# A minibinder on the surface of an enterobacterial AMP-binding protein

The surface covered by this binder, on an AMP-binding protein from Enterobacteriaceae, ran from an exposed strand near the start of the chain, across a pair of helices bearing aromatic side chains, to another strand and the loop beyond it. The binder was an 83-residue, mostly helical minibinder.

Target sequence: HQQLRYTWAELAKAVDCCARGLLALGLQAGERVGIWSPNNAQWCITQFATAKIGVVLVNINPAYRLSELEYALKQSGCRWLICADAFKTSDYHAMLHELLPELESDAVGALQSHMLPELRGVISL

Starting binder sequence: SFLDEFGEQEVSIEELIEYLQGDYDYPSYHPNSPESIERFKELMREEYDKAEDEEQKEIIKELTEAMLKQFKLLIEIIEKENQ

Modelled complex:
């Protein structure tokens, strides 16, 4: 779960791993990725990882509901959405599946959303 | 113990989060406040000065440089979008 203390070497390793993962998704410098997560260790790691590869990270308020999330993703032009791996309420799951019903059937990384046509996928932390 | 003090320095993720999140409105290209940027720089300078290992100093420097470069890029993006 959340590790509150890292050595600098551990943090650097996690950051590099995350950056390599983002590059593997086909993300290029200047492209936008949304993060919908509490500000936790994974959030911090993602901030550094996107910085290292020049990907624009868009912070989405964890308290947002469906309409605010949709607006944020449309306005920012996110290619991917990263969600916290600890969705404690089914409301977040319900909101994502309502907004993106194609998640039920589309392959990971090949999302074809009617509501968010620029979005290619959702990653769970 | 003296050897314990030569162990690898730990960083508080909570402290890093505090400086990285700043005082921004959502959704945001983070970080976006001069005060938040200066506090981040102060933290990283302090961590760099405390590091006793050249490898740790290099890691801190590399991560700081990456974030500062990103801050400059994000400011340029925001300015372009507001034109």
């Amino acid at each position: 779960h959340q590790q509150l203390r890292y050595t600098w070497a551990e943090l650097a390793k996690a950051v590099d791993c995350c950056a390599r993962g983002l590059l593997a998704l086909g993300l290029q410098a200047g492209e936008r990725v949304g993060i919908w997560s509490p500000n936790n260790a994974q959030w911090c790691i993602t901030q550094f990882a996107t910085a290292k590869i020049g990907v624009v990270l868009v912070n989405i308020n964890p308290a947002y509901r469906l309409s605010e999330l949709e607006y944020a993703l449309k306005q920012s032009g996110c290619r991917w959405l990263i969600c916290a791996d600890a969705f404690k309420t089914s409301d977040y799951h319900a909101m994502l599946h309502e907004l993106l019903p194609e998640l039920e059937s589309d392959a990971v990384g090949a999302l074809q959303s009617h509501m968010l046509p620029e979005l290619r996928g959702v990653i769970s932390l | 113990s003296f050897l314990d003090e030569f162990g690898e320095q730990e960083v508080s993720i909570e402290e890093l989060i505090e400086y990285l999140q700043g005082d921004y409105d959502y959704p945001s290209y983070h970080p976006n406040s001069p005060e938040s940027i200066e506090r981040f720089k102060e933290l990283m300078r302090e961590e760099y000065d405390k590091a006793e290992d050249e490898e740790q100093k290099e890691i801190i420097k590399e991560l700081t440089e990456a974030m500062l470069k990103q801050f400059k890029l994000l400011i340029e993006i925001i300015e372009k979008e507001n034109q």

All structures and binding changes here came from computational prediction, and none was measured.

In the starting model, the binder's short strand paired with the target's first strand, with backbone hydrogen bonds from binder Val11 and Ile13 to target Tyr6 and Leu4, respectively. The binder's second helix lay against target Trp43, Cys44 and Phe48, and the long loop after it reached the region around target Asn59. The third helix met target Trp8, while the fourth ran from Trp8 past Phe48 and Ala51 to a salt bridge with target Arg32. Each mutant was made from, and compared with, the best design up to that point, called the baseline.

## The helices over target Trp8 and Phe48

The first mutant had histidine in place of binder Glu47 and isoleucine in place of Met67, and it was computed to be favorable. His47, in the third helix, rested against target Trp8 as the glutamate had. Ile67, in the fourth, kept the methionine's contact with target Phe48 but not with Ala51. Removing a charge beside an indole ring may have helped, as may a less flexible side chain on Phe48, but the effects could not be separated. Both mutations entered the baseline.

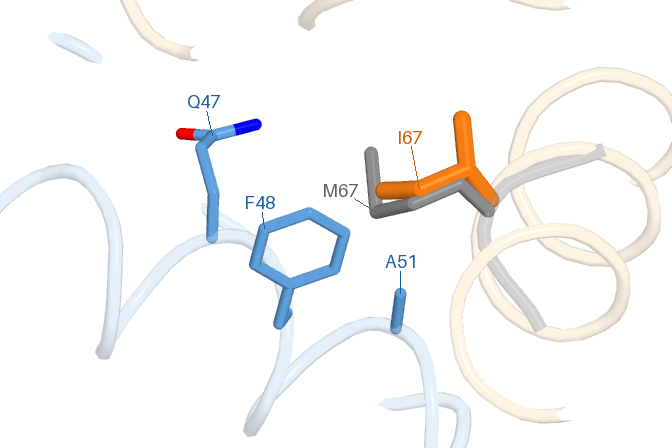
Isoleucine (orange) in place of binder Met67 (gray), with target Gln47, Phe48 and Ala51 in blue. Dashes in these pictures mark polar contacts in a single prediction; the text counts only contacts that most of the models share.

Alanine in place of binder Phe6, together with arginine in place of Leu63, was computed to be strongly unfavorable. Phe6, in the first helix, had made no consistent contact with the target, whereas Leu63, in the fourth, had sat among target Trp8, Leu11 and Phe48. The mutant could not be placed reliably, so there were no new contacts to interpret.

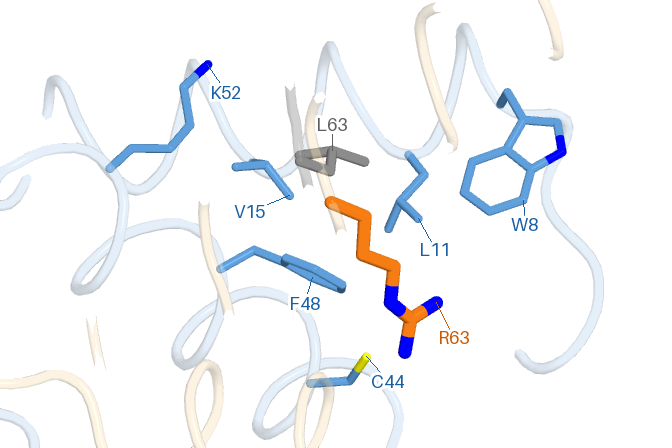
Arginine in place of binder Leu63, with the double mutant overlaid on the earlier pose near target Trp8, Leu11 and Phe48.

On its own, arginine in place of binder Leu63 was also computed to be strongly unfavorable. Again no dependable pose emerged, so this mutation was sufficient to do the damage, and the effect of Ala6 remained unknown. A long, charged side chain probably could neither fit nor stay hydrated in the hydrophobic space that leucine had filled.

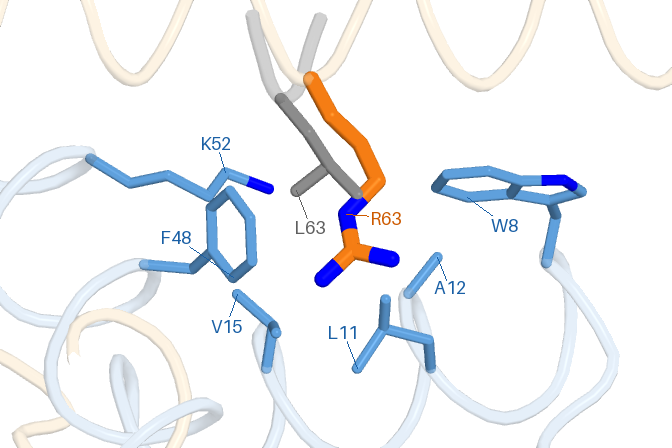
Arginine alone in place of binder Leu63, overlaid on the earlier pose among target Trp8, Leu11, Val15 and Phe48.

## The long loop and the target's Val58 region

Phenylalanine in place of binder Tyr29 was computed to be neutral and was not kept. Either ring at this loop position lay against target Val58, which suggested that the hydroxyl added little. Binder Ile67 also picked up target Gln47, without evident benefit.

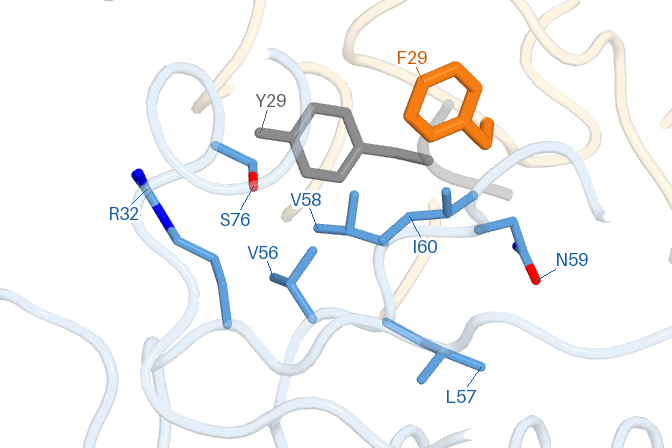
Phenylalanine in place of binder Tyr29, near target Val56, Val58 and Ser76.

Tryptophan in place of binder Pro27 likewise made no appreciable computed difference. The proline had touched target Ala72; the indole met Gln75 instead, and binder His30 reached target Trp43. The loop seemed to trade one surface contact for another of similar worth, and proline stayed.

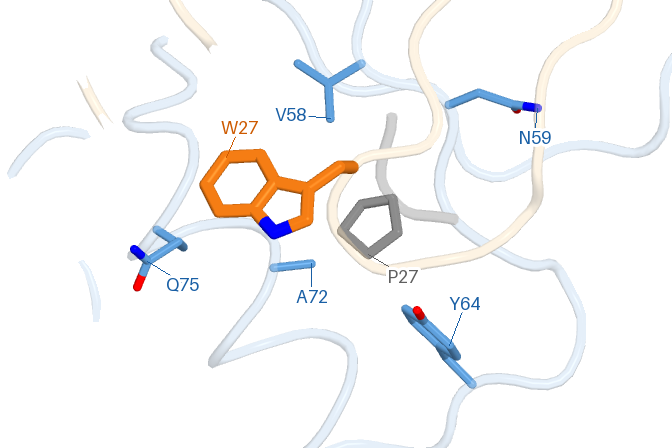
Tryptophan in place of binder Pro27, near target Tyr64, Ala72 and Gln75.

## Around the aromatic patch

With glutamine in place of binder His47, the change was computed to be unfavorable. Glutamine still lay on target Trp8, while binder Ile67 gained target Gln47 and binder Pro27 lost target Ala72. Histidine's flat ring may have suited the indole better than a flexible amide, although the contacts did not establish that. His47 was retained.

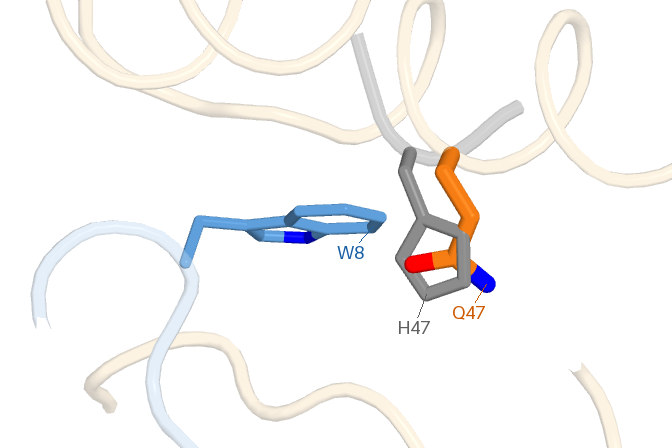
Glutamine in place of binder His47, beside target Trp8.

A mutant carrying aspartate in place of binder Leu16 and lysine in place of Leu63 was computed to be strongly unfavorable. It had no trustworthy pose and was discarded. Leu16, in the second helix, had covered target Cys44 and Phe48, so both mutations put charge where leucines had met a hydrophobic surface. The result echoed that of arginine at position 63, but the aspartate's share could not be determined.

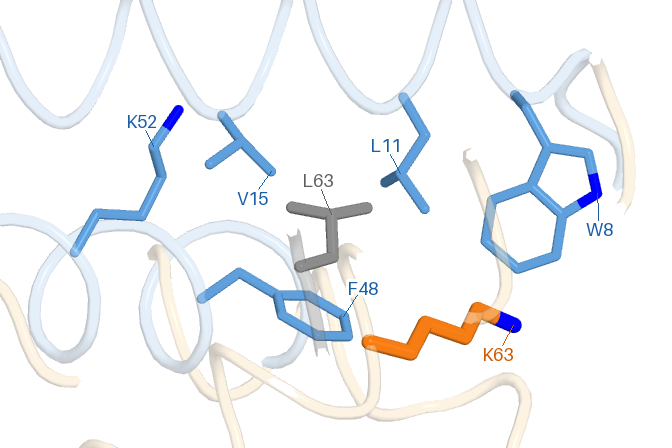
Lysine in place of binder Leu63, overlaid on the earlier pose near target Trp8, Leu11 and Phe48.

## The fourth helix along target Ala51 to Val56

Glutamate in place of binder Ser28, paired with leucine in place of Ala66, was computed to be neutral. Glu28 gave up the loop's backbone hydrogen bond to target Asn59, while Leu66 touched target Ala51 and Lys52 just as alanine had. Among other shifts, binder Tyr24 gained target Asn61 and Pro62, and binder Leu16 lost target Phe48. Gains and losses may have cancelled, and neither mutation was kept.

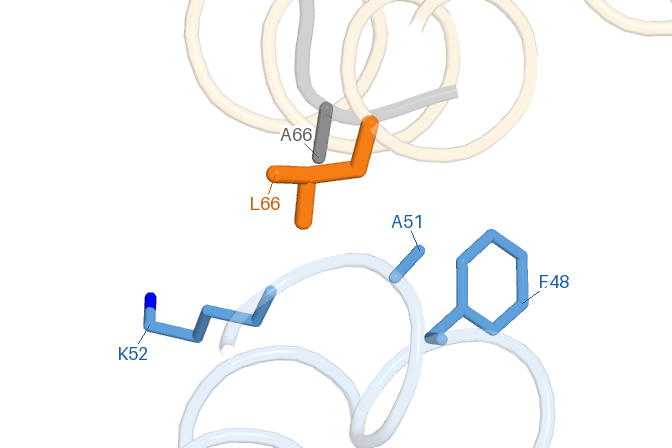
Leucine in place of binder Ala66, near target Phe48, Ala51 and Lys52.

Glutamate in place of binder Leu73 was computed to be favorable and joined the baseline. The leucine had packed against target Val56, whereas glutamate only grazed Gly54 and Val56, so the local contacts did not explain the gain. Farther away, binder Tyr24 settled onto target Ile60, Asn61 and Pro62, while binder Pro27 and Phe40 left target Ala72 and Phe48, respectively. Better seating of the loop was one possible cause.

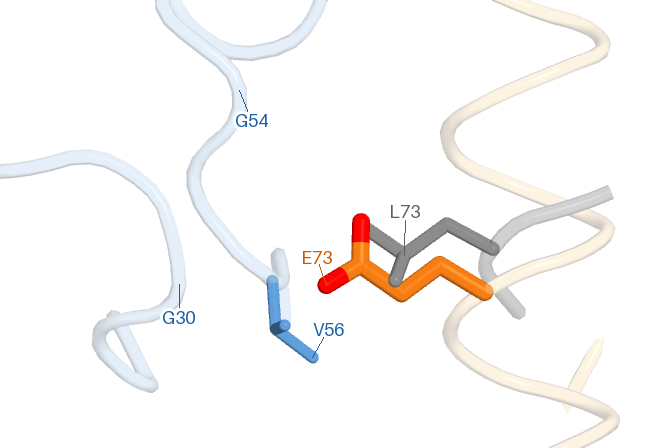
Glutamate in place of binder Leu73, near target Gly30, Gly54 and Val56.

## The paired strand and the second helix

For aspartate in place of binder Ser12, the computed effect was neutral. Both residues only brushed target Leu4 and Arg5 from the binder's strand, and the new carboxylate formed no salt bridge with the arginine. Merely being near an opposite charge was apparently not enough, and serine remained.

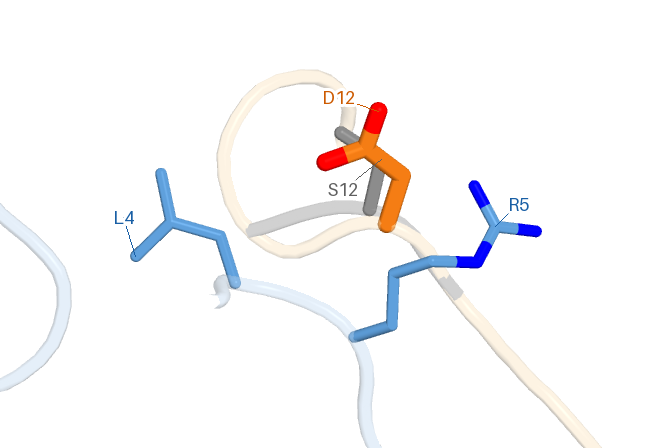
Aspartate in place of binder Ser12, beside target Leu4 and Arg5.

Phenylalanine in place of binder Leu20, combined with threonine in place of Tyr24, was computed to be unfavorable and was dropped. In the second helix, Phe20 added target Cys44 and Gln47 to the leucine's partners, Trp43 and Phe48. In the loop, Tyr24 had hydrogen-bonded to target Asn39 and lain along Asn59 to Pro62, but threonine scarcely reached Asn61. Either crowding at position 20 or loss of the ring at 24 could have been responsible.

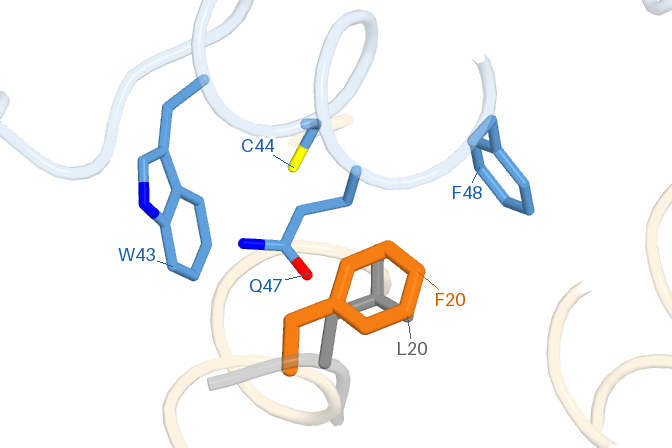
Phenylalanine in place of binder Leu20, among target Trp43, Cys44, Gln47 and Phe48.

Tyrosine in place of binder Glu10 left predicted binding about the same and was not adopted. It followed target Arg5, Tyr6 and Thr7 as glutamate had, but without the salt bridge to Arg5. A new backbone hydrogen bond between binder Gln9 and target Trp8 may have compensated, or the salt bridge may have been worth little.

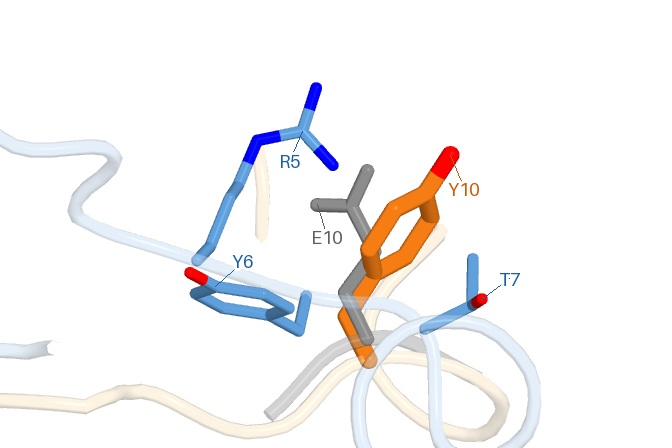
Tyrosine in place of binder Glu10, along target Arg5, Tyr6 and Thr7.

Leucine in place of binder Ile13 and tryptophan in place of Tyr24 were together computed to be neutral. Leu13 preserved the backbone bond to target Leu4 and most of the packing, exchanging target Cys44 for Leu11. Trp24 lost the hydrogen bond to target Asn39 but still covered Asn59 to Pro62, hinting that a broad ring mattered more there than the hydroxyl. The baseline was unchanged.

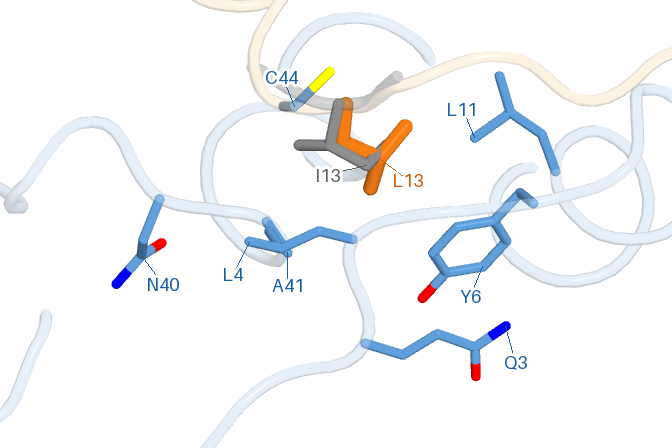
Leucine in place of binder Ile13, near target Leu4, Tyr6, Leu11 and Ala41.

## The loop and the helical face

The mutant with threonine in place of binder Ser28 and asparagine in place of Ile60 was computed to be strongly unfavorable. No reliable arrangement of the complex was found, and it was set aside. Ser28 had only skimmed target Tyr64 in this baseline, while Ile60, in the fourth helix, had packed against target Trp8. A polar amide at that hydrophobic contact seemed the likelier cause, though neither mutation was tried alone.

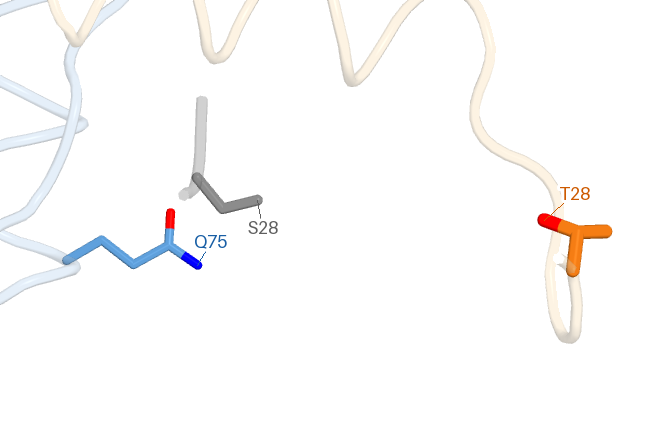
Threonine in place of binder Ser28, overlaid on the earlier pose near target Gln75.

Phenylalanine in place of binder Leu20, this time with phenylalanine in place of Tyr26, was computed to be unfavorable. Phe20 again spread across target Trp43, Cys44, Gln47 and Phe48, while the loop ring at 26 moved from target Tyr64 and Glu68 to Tyr71. Both mutants containing Phe20 had now fallen short despite its wider contact, which suggested excess bulk without proving it. Neither mutation was carried forward.

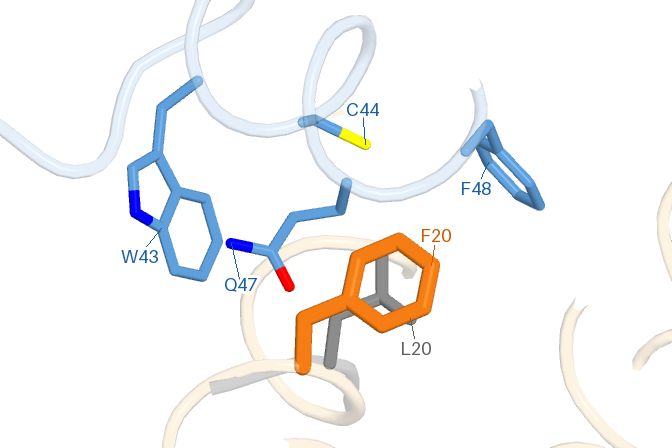
Phenylalanine in place of binder Leu20, shown with target Trp43, Cys44, Gln47 and Phe48.

Proline in place of binder Ile67 was computed to be strongly unfavorable. It still touched target Phe48 and Ala51 but no longer Gln47. Binder Gln70 also lost its hydrogen bond to target Thr50, and binder Tyr24 withdrew from target Ile60 and Pro62. Proline lacks the backbone hydrogen needed for helical bonding and probably distorted the fourth helix. Isoleucine stayed.

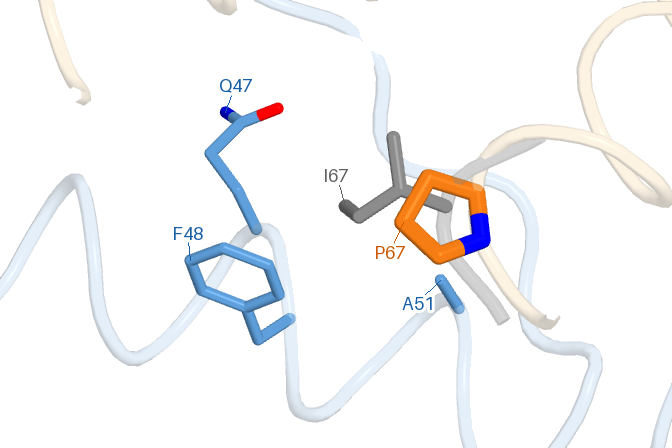
Proline in place of binder Ile67, beside target Gln47, Phe48 and Ala51.

Alanine in place of binder Tyr26 was computed to be neutral and was not retained. The ring's packing against target Tyr64 and Glu68 shrank to a slight touch on Tyr64, while binder Tyr24 gained a backbone hydrogen bond to target Asn61. The ring thus appeared dispensable, which added indirect weight to the case against Phe20 in the earlier pairing.

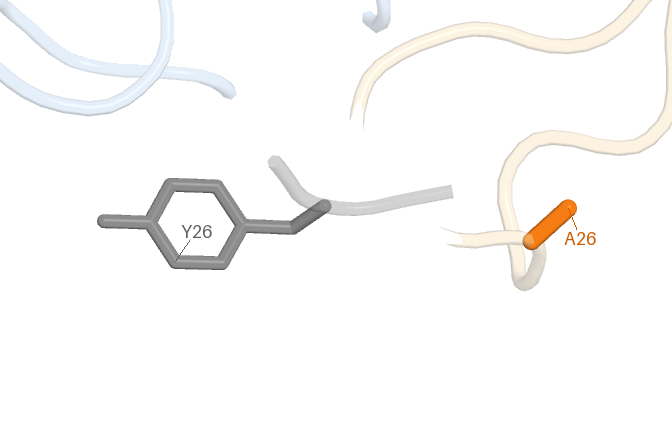
Alanine in place of binder Tyr26, with the old binder overlaid on the new pose and no target residue near enough to draw.

## The fourth helix along target Thr50 to Leu57

With methionine in place of binder Leu74, computed binding was essentially unchanged. The contact shifted from target Val56 to neighboring Leu57. Either hydrophobic side chain seemed adequate against this nonpolar stretch of strand, and the baseline kept leucine.

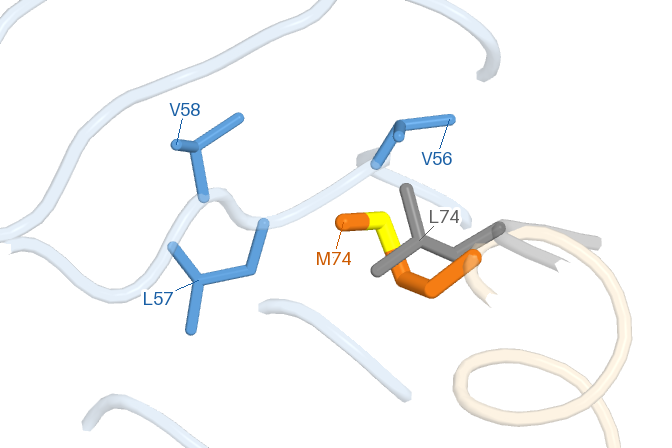
Methionine in place of binder Leu74, near target Val56, Leu57 and Val58.

Lysine in place of binder Gln70 was computed to be strongly unfavorable and was rejected. Glutamine had hydrogen-bonded to target Thr50 and the backbone of Val55; lysine stayed against target Ala51 but bonded to Gln47 instead. Binder Tyr24 also lost target Asn59, Ile60 and Asn61, and new backbone bonds from binder Gln9 and Ser28 did not make up the difference. The site probably suited a neutral amide, able both to donate and to accept hydrogen bonds, better than a longer, charged donor.

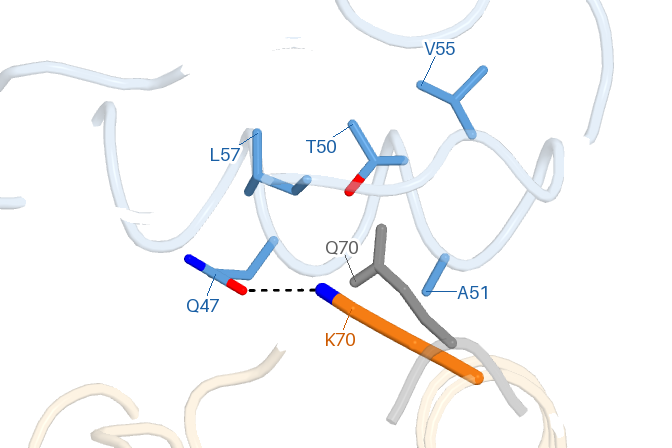
Lysine in place of binder Gln70, near target Gln47, Thr50, Ala51 and Val55.

## The interface as a whole

The best design carried histidine in place of Glu47, isoleucine in place of Met67 and glutamate in place of Leu73. It was computed to be far more favorable than the start, and its interface was predicted with confidence.

Final binder sequence: SFLDEFGEQEVSIEELIEYLQGDYDYPSYHPNSPESIERFKELMREHYDKAEDEEQKEIIKELTEAILKQFKELIEIIEKENQ

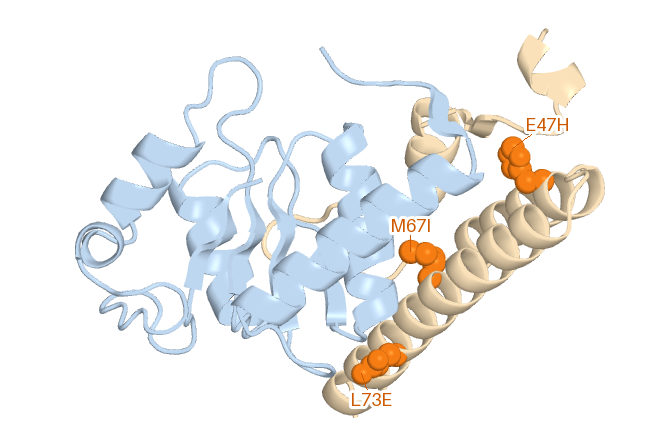
The whole final complex, with the target pale blue, the binder pale orange and the side chains of binder His47, Ile67 and Glu73 as orange spheres.

The predictions favored a binder that covered target Trp8 and Phe48 with aliphatic side chains on intact helices. The evidence was clearest for binder Leu63, followed by Ile67, while support for Leu16, Leu20 and Ile60 came only from double mutants. Around this center they preferred histidine to glutamine at binder position 47, glutamate to leucine at 73, and a glutamine at 70 bonded to target Thr50 and Val55. The best model also kept the backbone pairing through binder Val11 and Ile13, and laid an aromatic ring at binder position 24 along target Asn59 to Pro62.

Binder positions 10, 12, 26, 27, 29 and 74 tolerated the single mutations tried, without predicted gain. The predictions argued against positive charge at binder position 63, proline at 67 and lysine at 70 and, less certainly, against polar residues at 16 or 60, a bulky ring at 20 and a small side chain at 24.